The starting design was a 124-residue nanobody set against a phage protein, on a surface made of helices, strands and the loops between them.

Target sequence: MDKDFVLQMANTIKDQLVGMTSLNVIRSWGIGNFVATEYKSMAALKFPVNGRLFRGNVIIAYNALDYYEVYLQNYAGTECIGEEVYFDELGCVIDEAVERGKDEAEYRRFLLKECFS

Starting nanobody: QVQLVESGGGLVQPGGSLRLSCAASGFPFILYVMNWVRQPPGKGLEWVSAIGLLGRITYYADSVEGRFTIIRDNDKKMVYLQMTSLKTEDTAVYYCARVPPGGLPKAFRKAKPEGQGTQVTVSS

In silico complex, binder last:
């Protein structure tokens, strides 16, 4: 794949993610440096996270149907958490898997516990 | 500066054909899904067609499918709309429009004109 296209696409994904997800939410993921890469022959953005529910790498890959595929990768392997993800859903999909979870009340209790620890 | 310049419109009889062109500049063309939208007289914008970044995937509104073909040339930064079997209801100002990747089914409803458009009039 053309290296210039991979870099341009990765920067586009980064701009979409950062532009549509609040900074406080991104910071809650314990996010590290963004890397442009290829994954499964797709242009992708890869970055480490250290969230409440998941620690490892998030991979956002752009597929031929104009969807994003989102993967969580760690020492145990790689899991796909979405294959038909839109640019405006990236933040929500990642936040649910990495930090917030499906149970809002449980997350609220976690946050209060951290505040008083 | 972003520029989208539409051309190729005109007056044509029902059943006729036209090919519209859109010349793009001022942005990284290959990173955008390209669209045609149209505005019939006295009506709002109506989405017509979309084409993915590499030109491999295309979508069409039901009203034009089978009659219109969208094409892109990434080397020349051009988008085309080949129209055939034209009907009077195809009369409109046609615009090309760009949207970011990763949202083709949702995003093309939000593709908005940035150029002056080109007039297509289908009349007996």
């Amino acid at each position: 794949m053309d290296k210039d296209f991979v870099l341009q696409m990765a920067n586009t994904i980064k701009d979409q993610l950062v532009g549509m997800t609040s900074l406080n939410v991104i910071r809650s993921w314990g996010i590290g440096n963004f890397v442009a890469t290829e994954y499964k022959s797709m242009a992708a953005l890869k970055f480490p996270v250290n969230g409440r529910l998941f620690r490892g790498n998030v991979i956002i890959a752009y597929n031929a149907l104009d969807y994003y595929e989102v993967y969580l990768q760690n020492y145990a392997g790689t899991e796909c958490i979405g294959e038909e993800v839109y640019f405006d859903e990236l933040g929500c999909v990642i936040d649910e898997a990495v930090e917030r979870g499906k149970d809002e009340a449980e997350y609220r209790r976690f946050l209060l516990k951290e505040c008083f620890s | 500066q972003v520029q989208l310049v539409e051309s190729g419109g005109g007056l044509v009889q029902p059943g006729g054909s036209l090919r519209l062109s859109c010349a793009a500049s001022g942005f990284p063309f290959i990173l955008y899904v390209m669209n045609w939208v149209r505005q019939p007289p006295g009506k709002g914008l109506e989405w017509v067609s979309a084409i993915g970044l590499l030109g491999r995937i295309t979508y069409y509104a039901d009203s034009v499918e089978g009659r219109f073909t969208i094409i892109r040339d990434n080397d020349k930064k051009m988008v085309y709309l080949q129209m055939t079997s034209l009907k009077t209801e195809d009369t409109a100002v046609y615009y090309c429009a760009r949207v970011p990747p990763g949202g083709l089914p949702k995003a093309f409803r939000k593709a908005k004109p940035e150029g002056q458009g080109t007039q297509v009039t289908v009349s007996s």

All structures and outcomes described here were predicted by a model, and none was measured in an experiment. Residues are numbered sequentially along each chain, not by an antibody scheme.

On one side of the interface, the binder's Leu31 rested on the target's helical Gln8 and Met9, Leu53 on target Phe5 and Tyr62, and Ile57 on target Leu65. The binder's CDR3 loop supplied the rest. Its Pro101 lay against target Met9, Thr12 and Tyr62, with a backbone hydrogen bond to Gln16. The backbones of Gly102, Gly103 and Leu104 bonded to target Asp66, and Gly102 also paired with the backbone of target Phe87. Binder Pro105 and Lys106 leaned on target Tyr86, and the lysine formed a salt bridge with target Glu89.

The first variant, G103W, scored about level with the start. The tryptophan kept the backbone bond to target Asp66 and added packing against Phe87. There was evidently room for a large side chain, but filling it brought no net gain, and the swap was not kept.

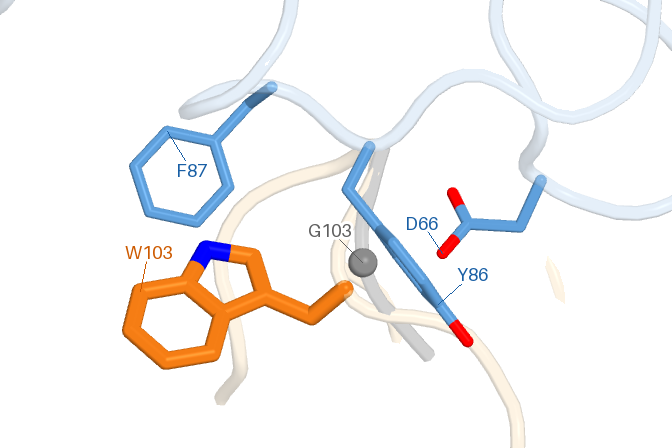
G103W beside target Asp66, Tyr86 and Phe87, with the old side chain gray, the new one orange and target residues blue. These views use one predicted model apiece and draw its polar contacts as dashes; only those that persist from model to model count as bonds in the text.

G102Y/L104R was predicted to bind far more weakly than the start. Both original residues had bonded to target Asp66 through their backbones, but the variant could not be placed reliably on the target. There were thus no new contacts to inspect, and the two swaps could not be judged separately.

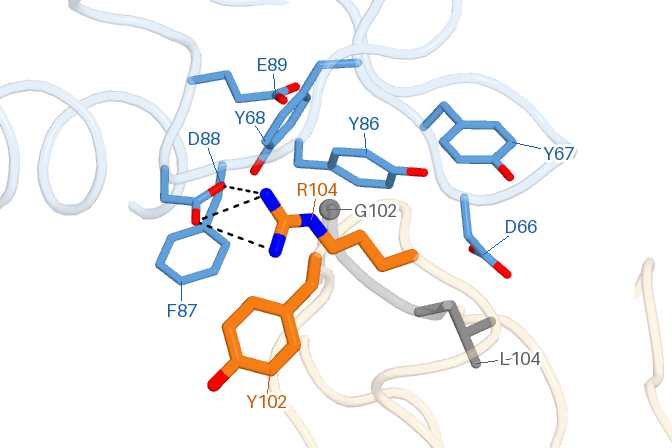
G102Y/L104R with target Asp66 to Tyr68 and Tyr86 to Glu89.

P101M/G102T scored far below the start and had no dependable binding pose. The original pair had tied the loop to target Gln16, Asp66 and Phe87. Proline restricts the backbone, whereas glycine permits unusual angles, so replacing both may have disrupted the shape that presented those hydrogen bonds.

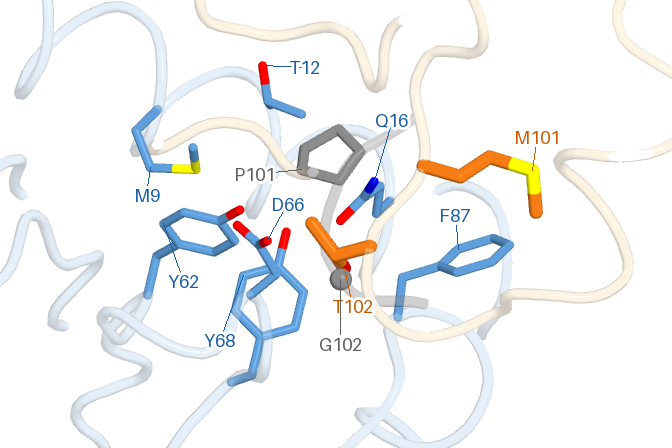
P101M/G102T among target residues including Thr12, Gln16, Tyr62, Asp66 and Phe87.

With K106Y/A107V, predicted affinity was essentially unchanged. Tyrosine preserved the packing on target Tyr86 but gave up the salt bridge to Glu89, while valine settled against target Phe87, which alanine had only grazed. The loss and gain may have cancelled, or neither may have mattered much. The starting design remained the current lead.

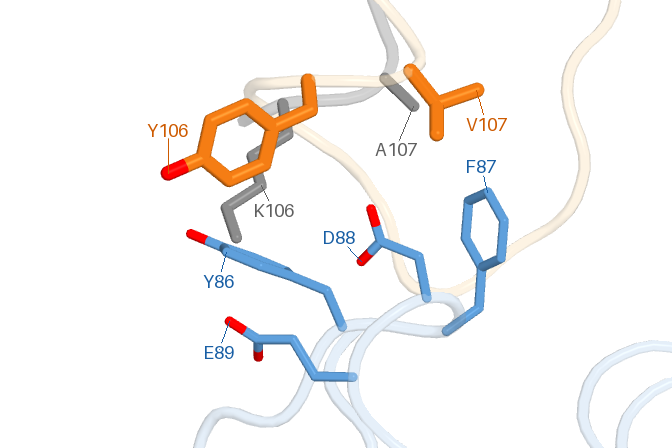
K106Y/A107V next to target Tyr86, Phe87, Asp88 and Glu89.

I30S/L53F had far lower predicted affinity than the current lead, and no convincing complex emerged. Binder Ile30 had only brushed target Phe5 and Gln8, whereas Leu53 had been seated against target Phe5 and Tyr62. A rigid ring might have fitted that seat poorly, although the serine could also have contributed.

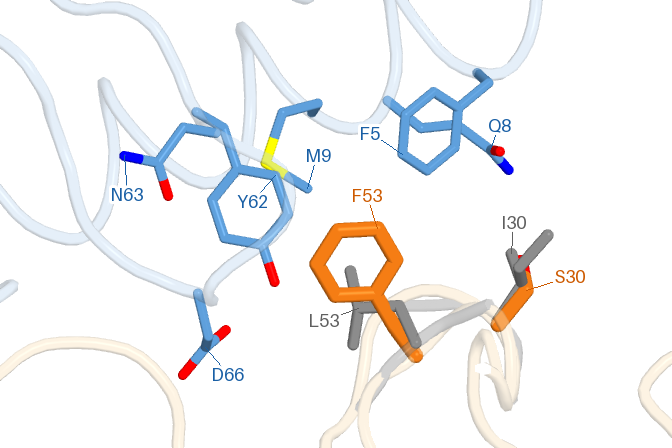
I30S/L53F overlaid on the earlier pose, near target Phe5, Gln8, Met9 and Tyr62.

L53F/K106I also scored far below the current lead, with its placement uncertain. Isoleucine could not supply the lysine's salt bridge to target Glu89, but losing that bridge had been tolerated in K106Y/A107V. Suspicion therefore fell on the recurring L53F, though it was never tested alone.

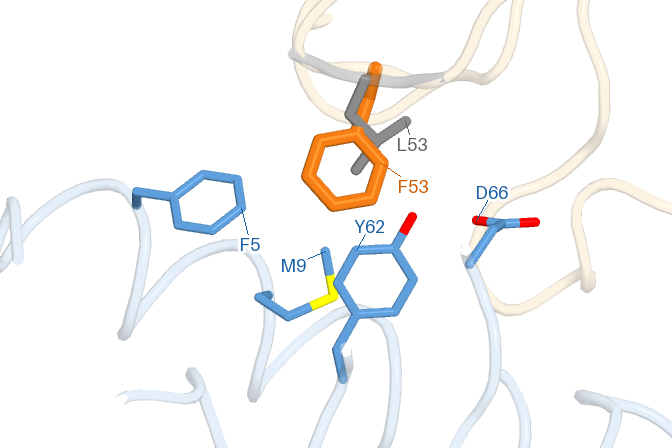
L53F overlaid on the earlier pose, with target Phe5, Met9, Tyr62 and Asp66.

For L31W/I57M, predicted binding was far weaker. The original side chains had lain against target Gln8, Met9 and Leu65, and the model found no trustworthy arrangement for their replacements. Tryptophan may have been too bulky beside the target helix, but the paired swap left the cause open.

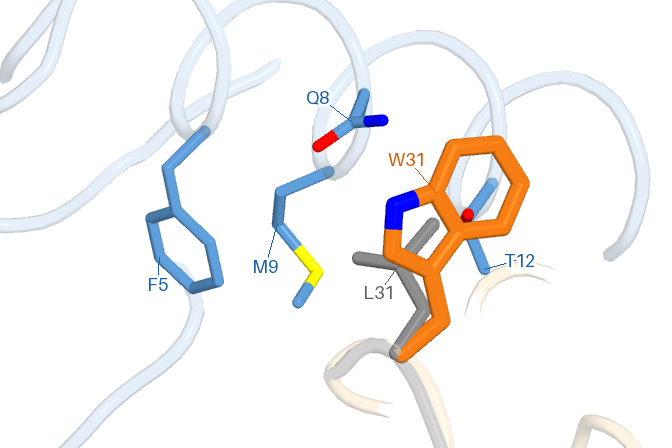
L31W superimposed on the earlier pose, beside target Phe5, Gln8, Met9 and Thr12.

G102V, made alone, scored far below the current lead. Glycine had held its backbone against target Asp66 and Phe87, and with valine the complex no longer had a well-defined pose. The position probably needed glycine's small size or its backbone freedom, which would also account for the earlier variants carrying tyrosine or threonine there.

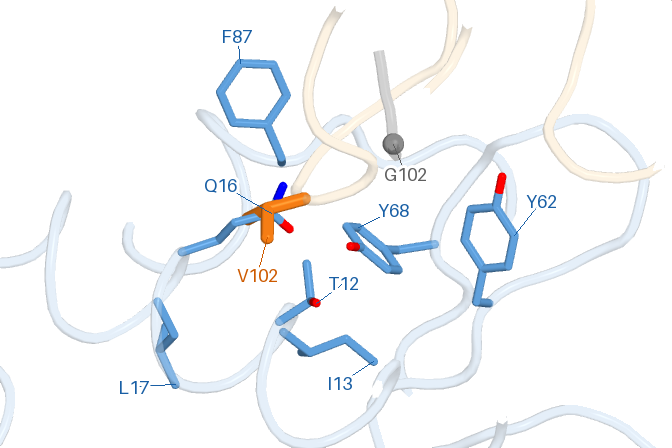
G102V superimposed on the earlier pose, among target residues including Gln16, Tyr62, Tyr68 and Phe87.

L31M/I57T was predicted to bind far more tightly and became the current lead. Methionine retained leucine's contacts with target Gln8 and Met9 and also reached Phe5. Threonine exchanged isoleucine's packing on target Leu65 for a hydrogen bond to the backbone of Ala64. A flexible nonpolar chain can follow a helix surface, and a hydroxyl can satisfy exposed loop backbone, so either swap or both could have produced the gain.

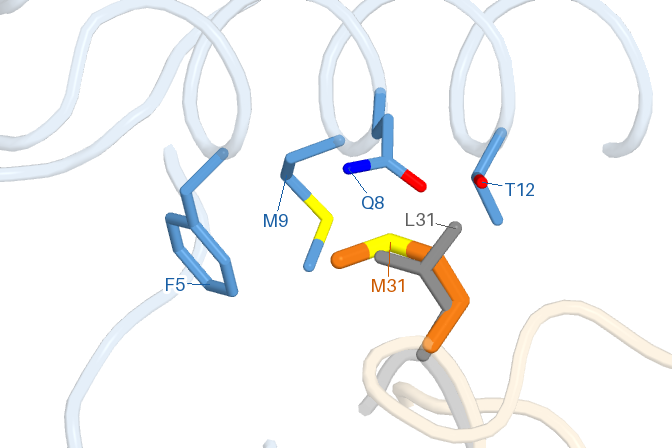
L31M against target Phe5, Gln8, Met9 and Thr12.

M31T/T57S scored far below this new lead. Serine maintained the bond to target Ala64, but binder Thr31 touched only target Gln8, having lost Phe5 and Met9. The salt bridge from binder Lys106 to target Glu89 also disappeared. Reduced coverage of the helix was a plausible cause, although removing the methyl group at position 57 may have mattered too.

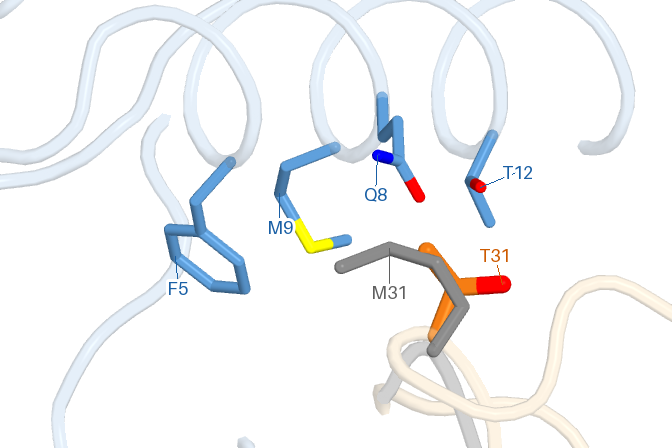
M31T alongside target Phe5, Gln8, Met9 and Thr12.

G52T raised predicted affinity and was carried forward. Glycine had made no consistent contact, whereas threonine hydrogen-bonded to the backbone of target Ala64 and pressed against Asp66. Packing also appeared between binder Met31 and target Thr12, binder Arg56 and target Ala64, and binder Thr57 and target Leu65. The small polar side chain seemed to fill a gap and help its neighbours settle.

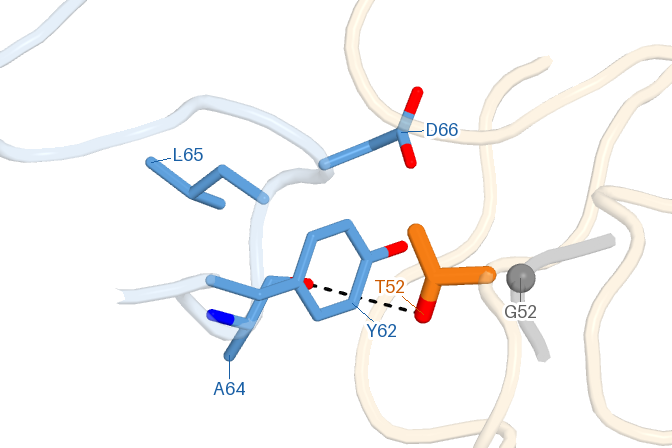
G52T with target Tyr62, Ala64, Leu65 and Asp66.

Y59S was predicted to bind more weakly than the current lead. Tyrosine had hydrogen-bonded to the backbone of target Leu65, while serine made no lasting contact. Both carry a hydroxyl, so the difference was probably the reach provided by the ring.

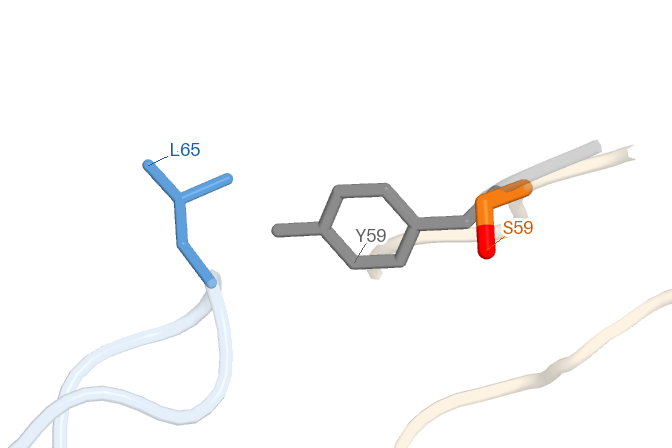
Y59S near target Leu65.

T57H/Y59E scored below the current lead. Histidine still lay against target Leu65 but lost the bond to Ala64, and glutamate did not replace the tyrosine's bond to the Leu65 backbone. Binder Met31 and Arg56 also lost their respective contacts with target Thr12 and Ala64. The result was consistent with a target loop best engaged by well-placed hydroxyls.

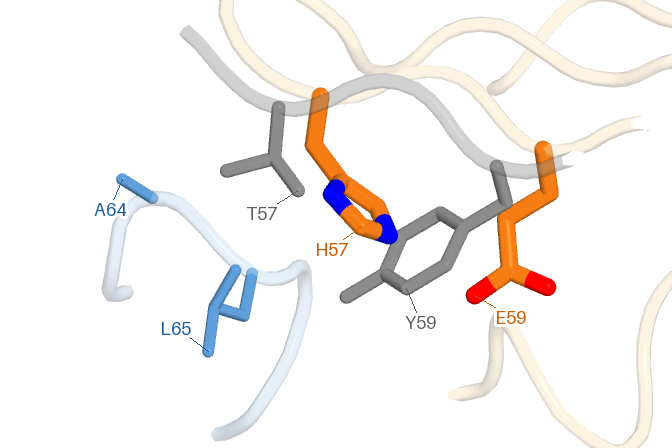
T57H/Y59E beside target Ala64 and Leu65.

M31L/L104R left predicted affinity about the same and was not adopted. Leucine held target Phe5 and Gln8 but released Met9 and Thr12. Arginine merely skimmed target Tyr86, and binder positions 103 and 104 both lost their hold on target Asp66. The contacts did not explain why these losses cost so little, and the result cautioned against crediting the earlier gain to methionine alone.

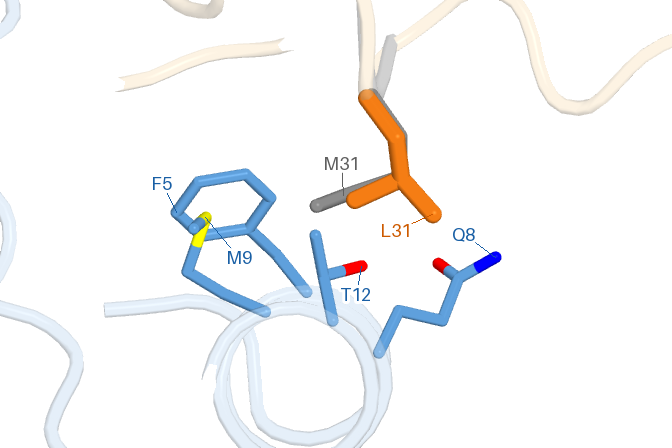
M31L with target Phe5, Gln8, Met9 and Thr12.

G103A/L104R scored above the current lead and replaced it. Both positions gave up their backbone bonds to target Asp66, but alanine packed against target Phe87, and arginine lay along target Tyr86, Asp88 and Glu89, forming salt bridges with the acids. Binder Lys106 lost its contacts with target Tyr86 and Asp88, and binder Met31 left target Thr12. A long, positive side chain suits this acidic patch, yet arginine had not engaged it in the preceding variant. Alanine may have helped orient the loop, though neither swap was tested alone.

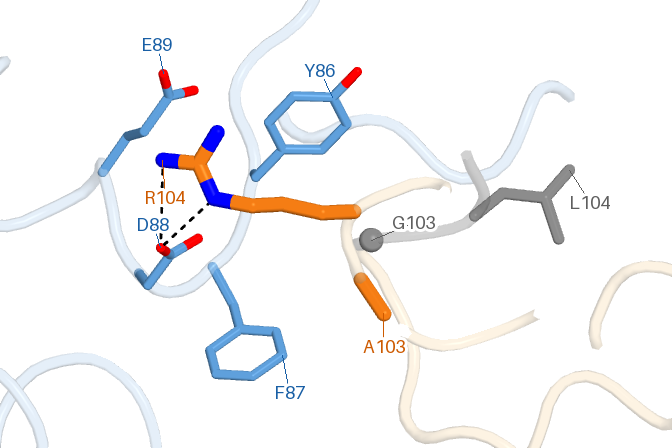
G103A/L104R by target Tyr86, Phe87, Asp88 and Glu89, with the previous binder overlaid on the new pose.

Predicted affinity was lower for I30M/L53Y. Methionine contacted target Phe5 as isoleucine had, and tyrosine extended leucine's footprint from target Phe5 and Tyr62 to Asn63 and Ala64. Some packing was gained elsewhere, but binder Leu54 shifted from target Phe5 to Ala64, and binder Thr57 lost both its bond to target Ala64 and its contact with Leu65. The ring may have won its contacts by displacing useful neighbours, in keeping with the phenylalanine variants at this position.

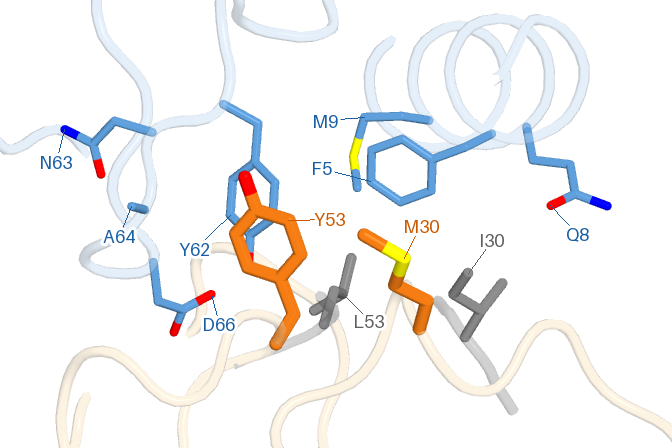
I30M/L53Y among target residues including Phe5, Tyr62, Asn63 and Ala64.

P101Q was predicted to bind far more weakly than the current lead. Glutamine preserved proline's packing on target Thr12 and Tyr62 and its backbone bond to Gln16, while adding contact with target Met9 and a hydrogen bond to Tyr68. These contacts did not account for the drop. One possibility was that proline's ring had held the loop in its binding shape.

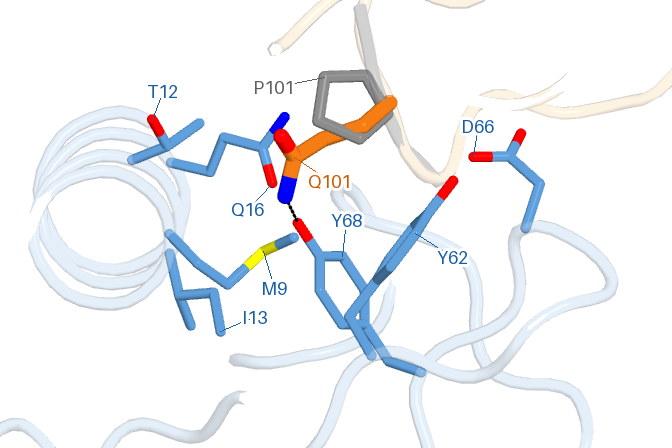
P101Q with target residues including Met9, Thr12, Gln16, Tyr62 and Tyr68.

The best design overall therefore carried L31M/G52T/I57T/G103A/L104R. It scored far above the start, and its interface was modelled with confidence.

Final nanobody: QVQLVESGGGLVQPGGSLRLSCAASGFPFIMYVMNWVRQPPGKGLEWVSAITLLGRTTYYADSVEGRFTIIRDNDKKMVYLQMTSLKTEDTAVYYCARVPPGARPKAFRKAKPEGQGTQVTVSS

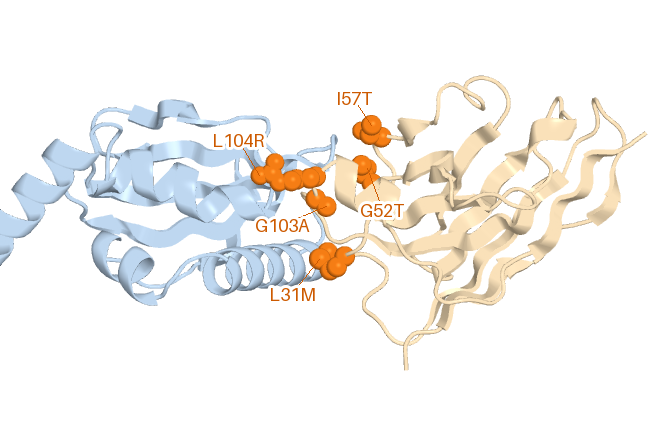
The whole final complex, with the target pale blue, the binder pale orange and side chains that differ from the start as orange spheres.

Against the target's Phe5, Gln8, Met9 and nearby Tyr62, the predictions favored medium-sized, nonaromatic hydrophobic side chains: methionine, or perhaps leucine, at binder position 31 and leucine at 53. Along the target's Ala64 and Leu65, they favored hydroxyls able to reach the backbone, supplied by threonine at binder positions 52 and 57 and tyrosine at 59. In CDR3, they favored keeping Pro101 and Gly102, followed by alanine at 103 against target Phe87 together with arginine at 104 against target Asp88 and Glu89.

The predictions argued most directly against replacing binder Pro101 or Gly102 and against shortening Tyr59. Variants with an aromatic ring at 53, or with tryptophan or threonine at 31, also scored lower, though each carried a second swap. Extra contacts alone were a poor guide, and the favored designs appeared to be those that extended the interface while preserving the backbone bonds from binder positions 101 and 102 and the hydrogen bonds to the target's Ala64 and Leu65.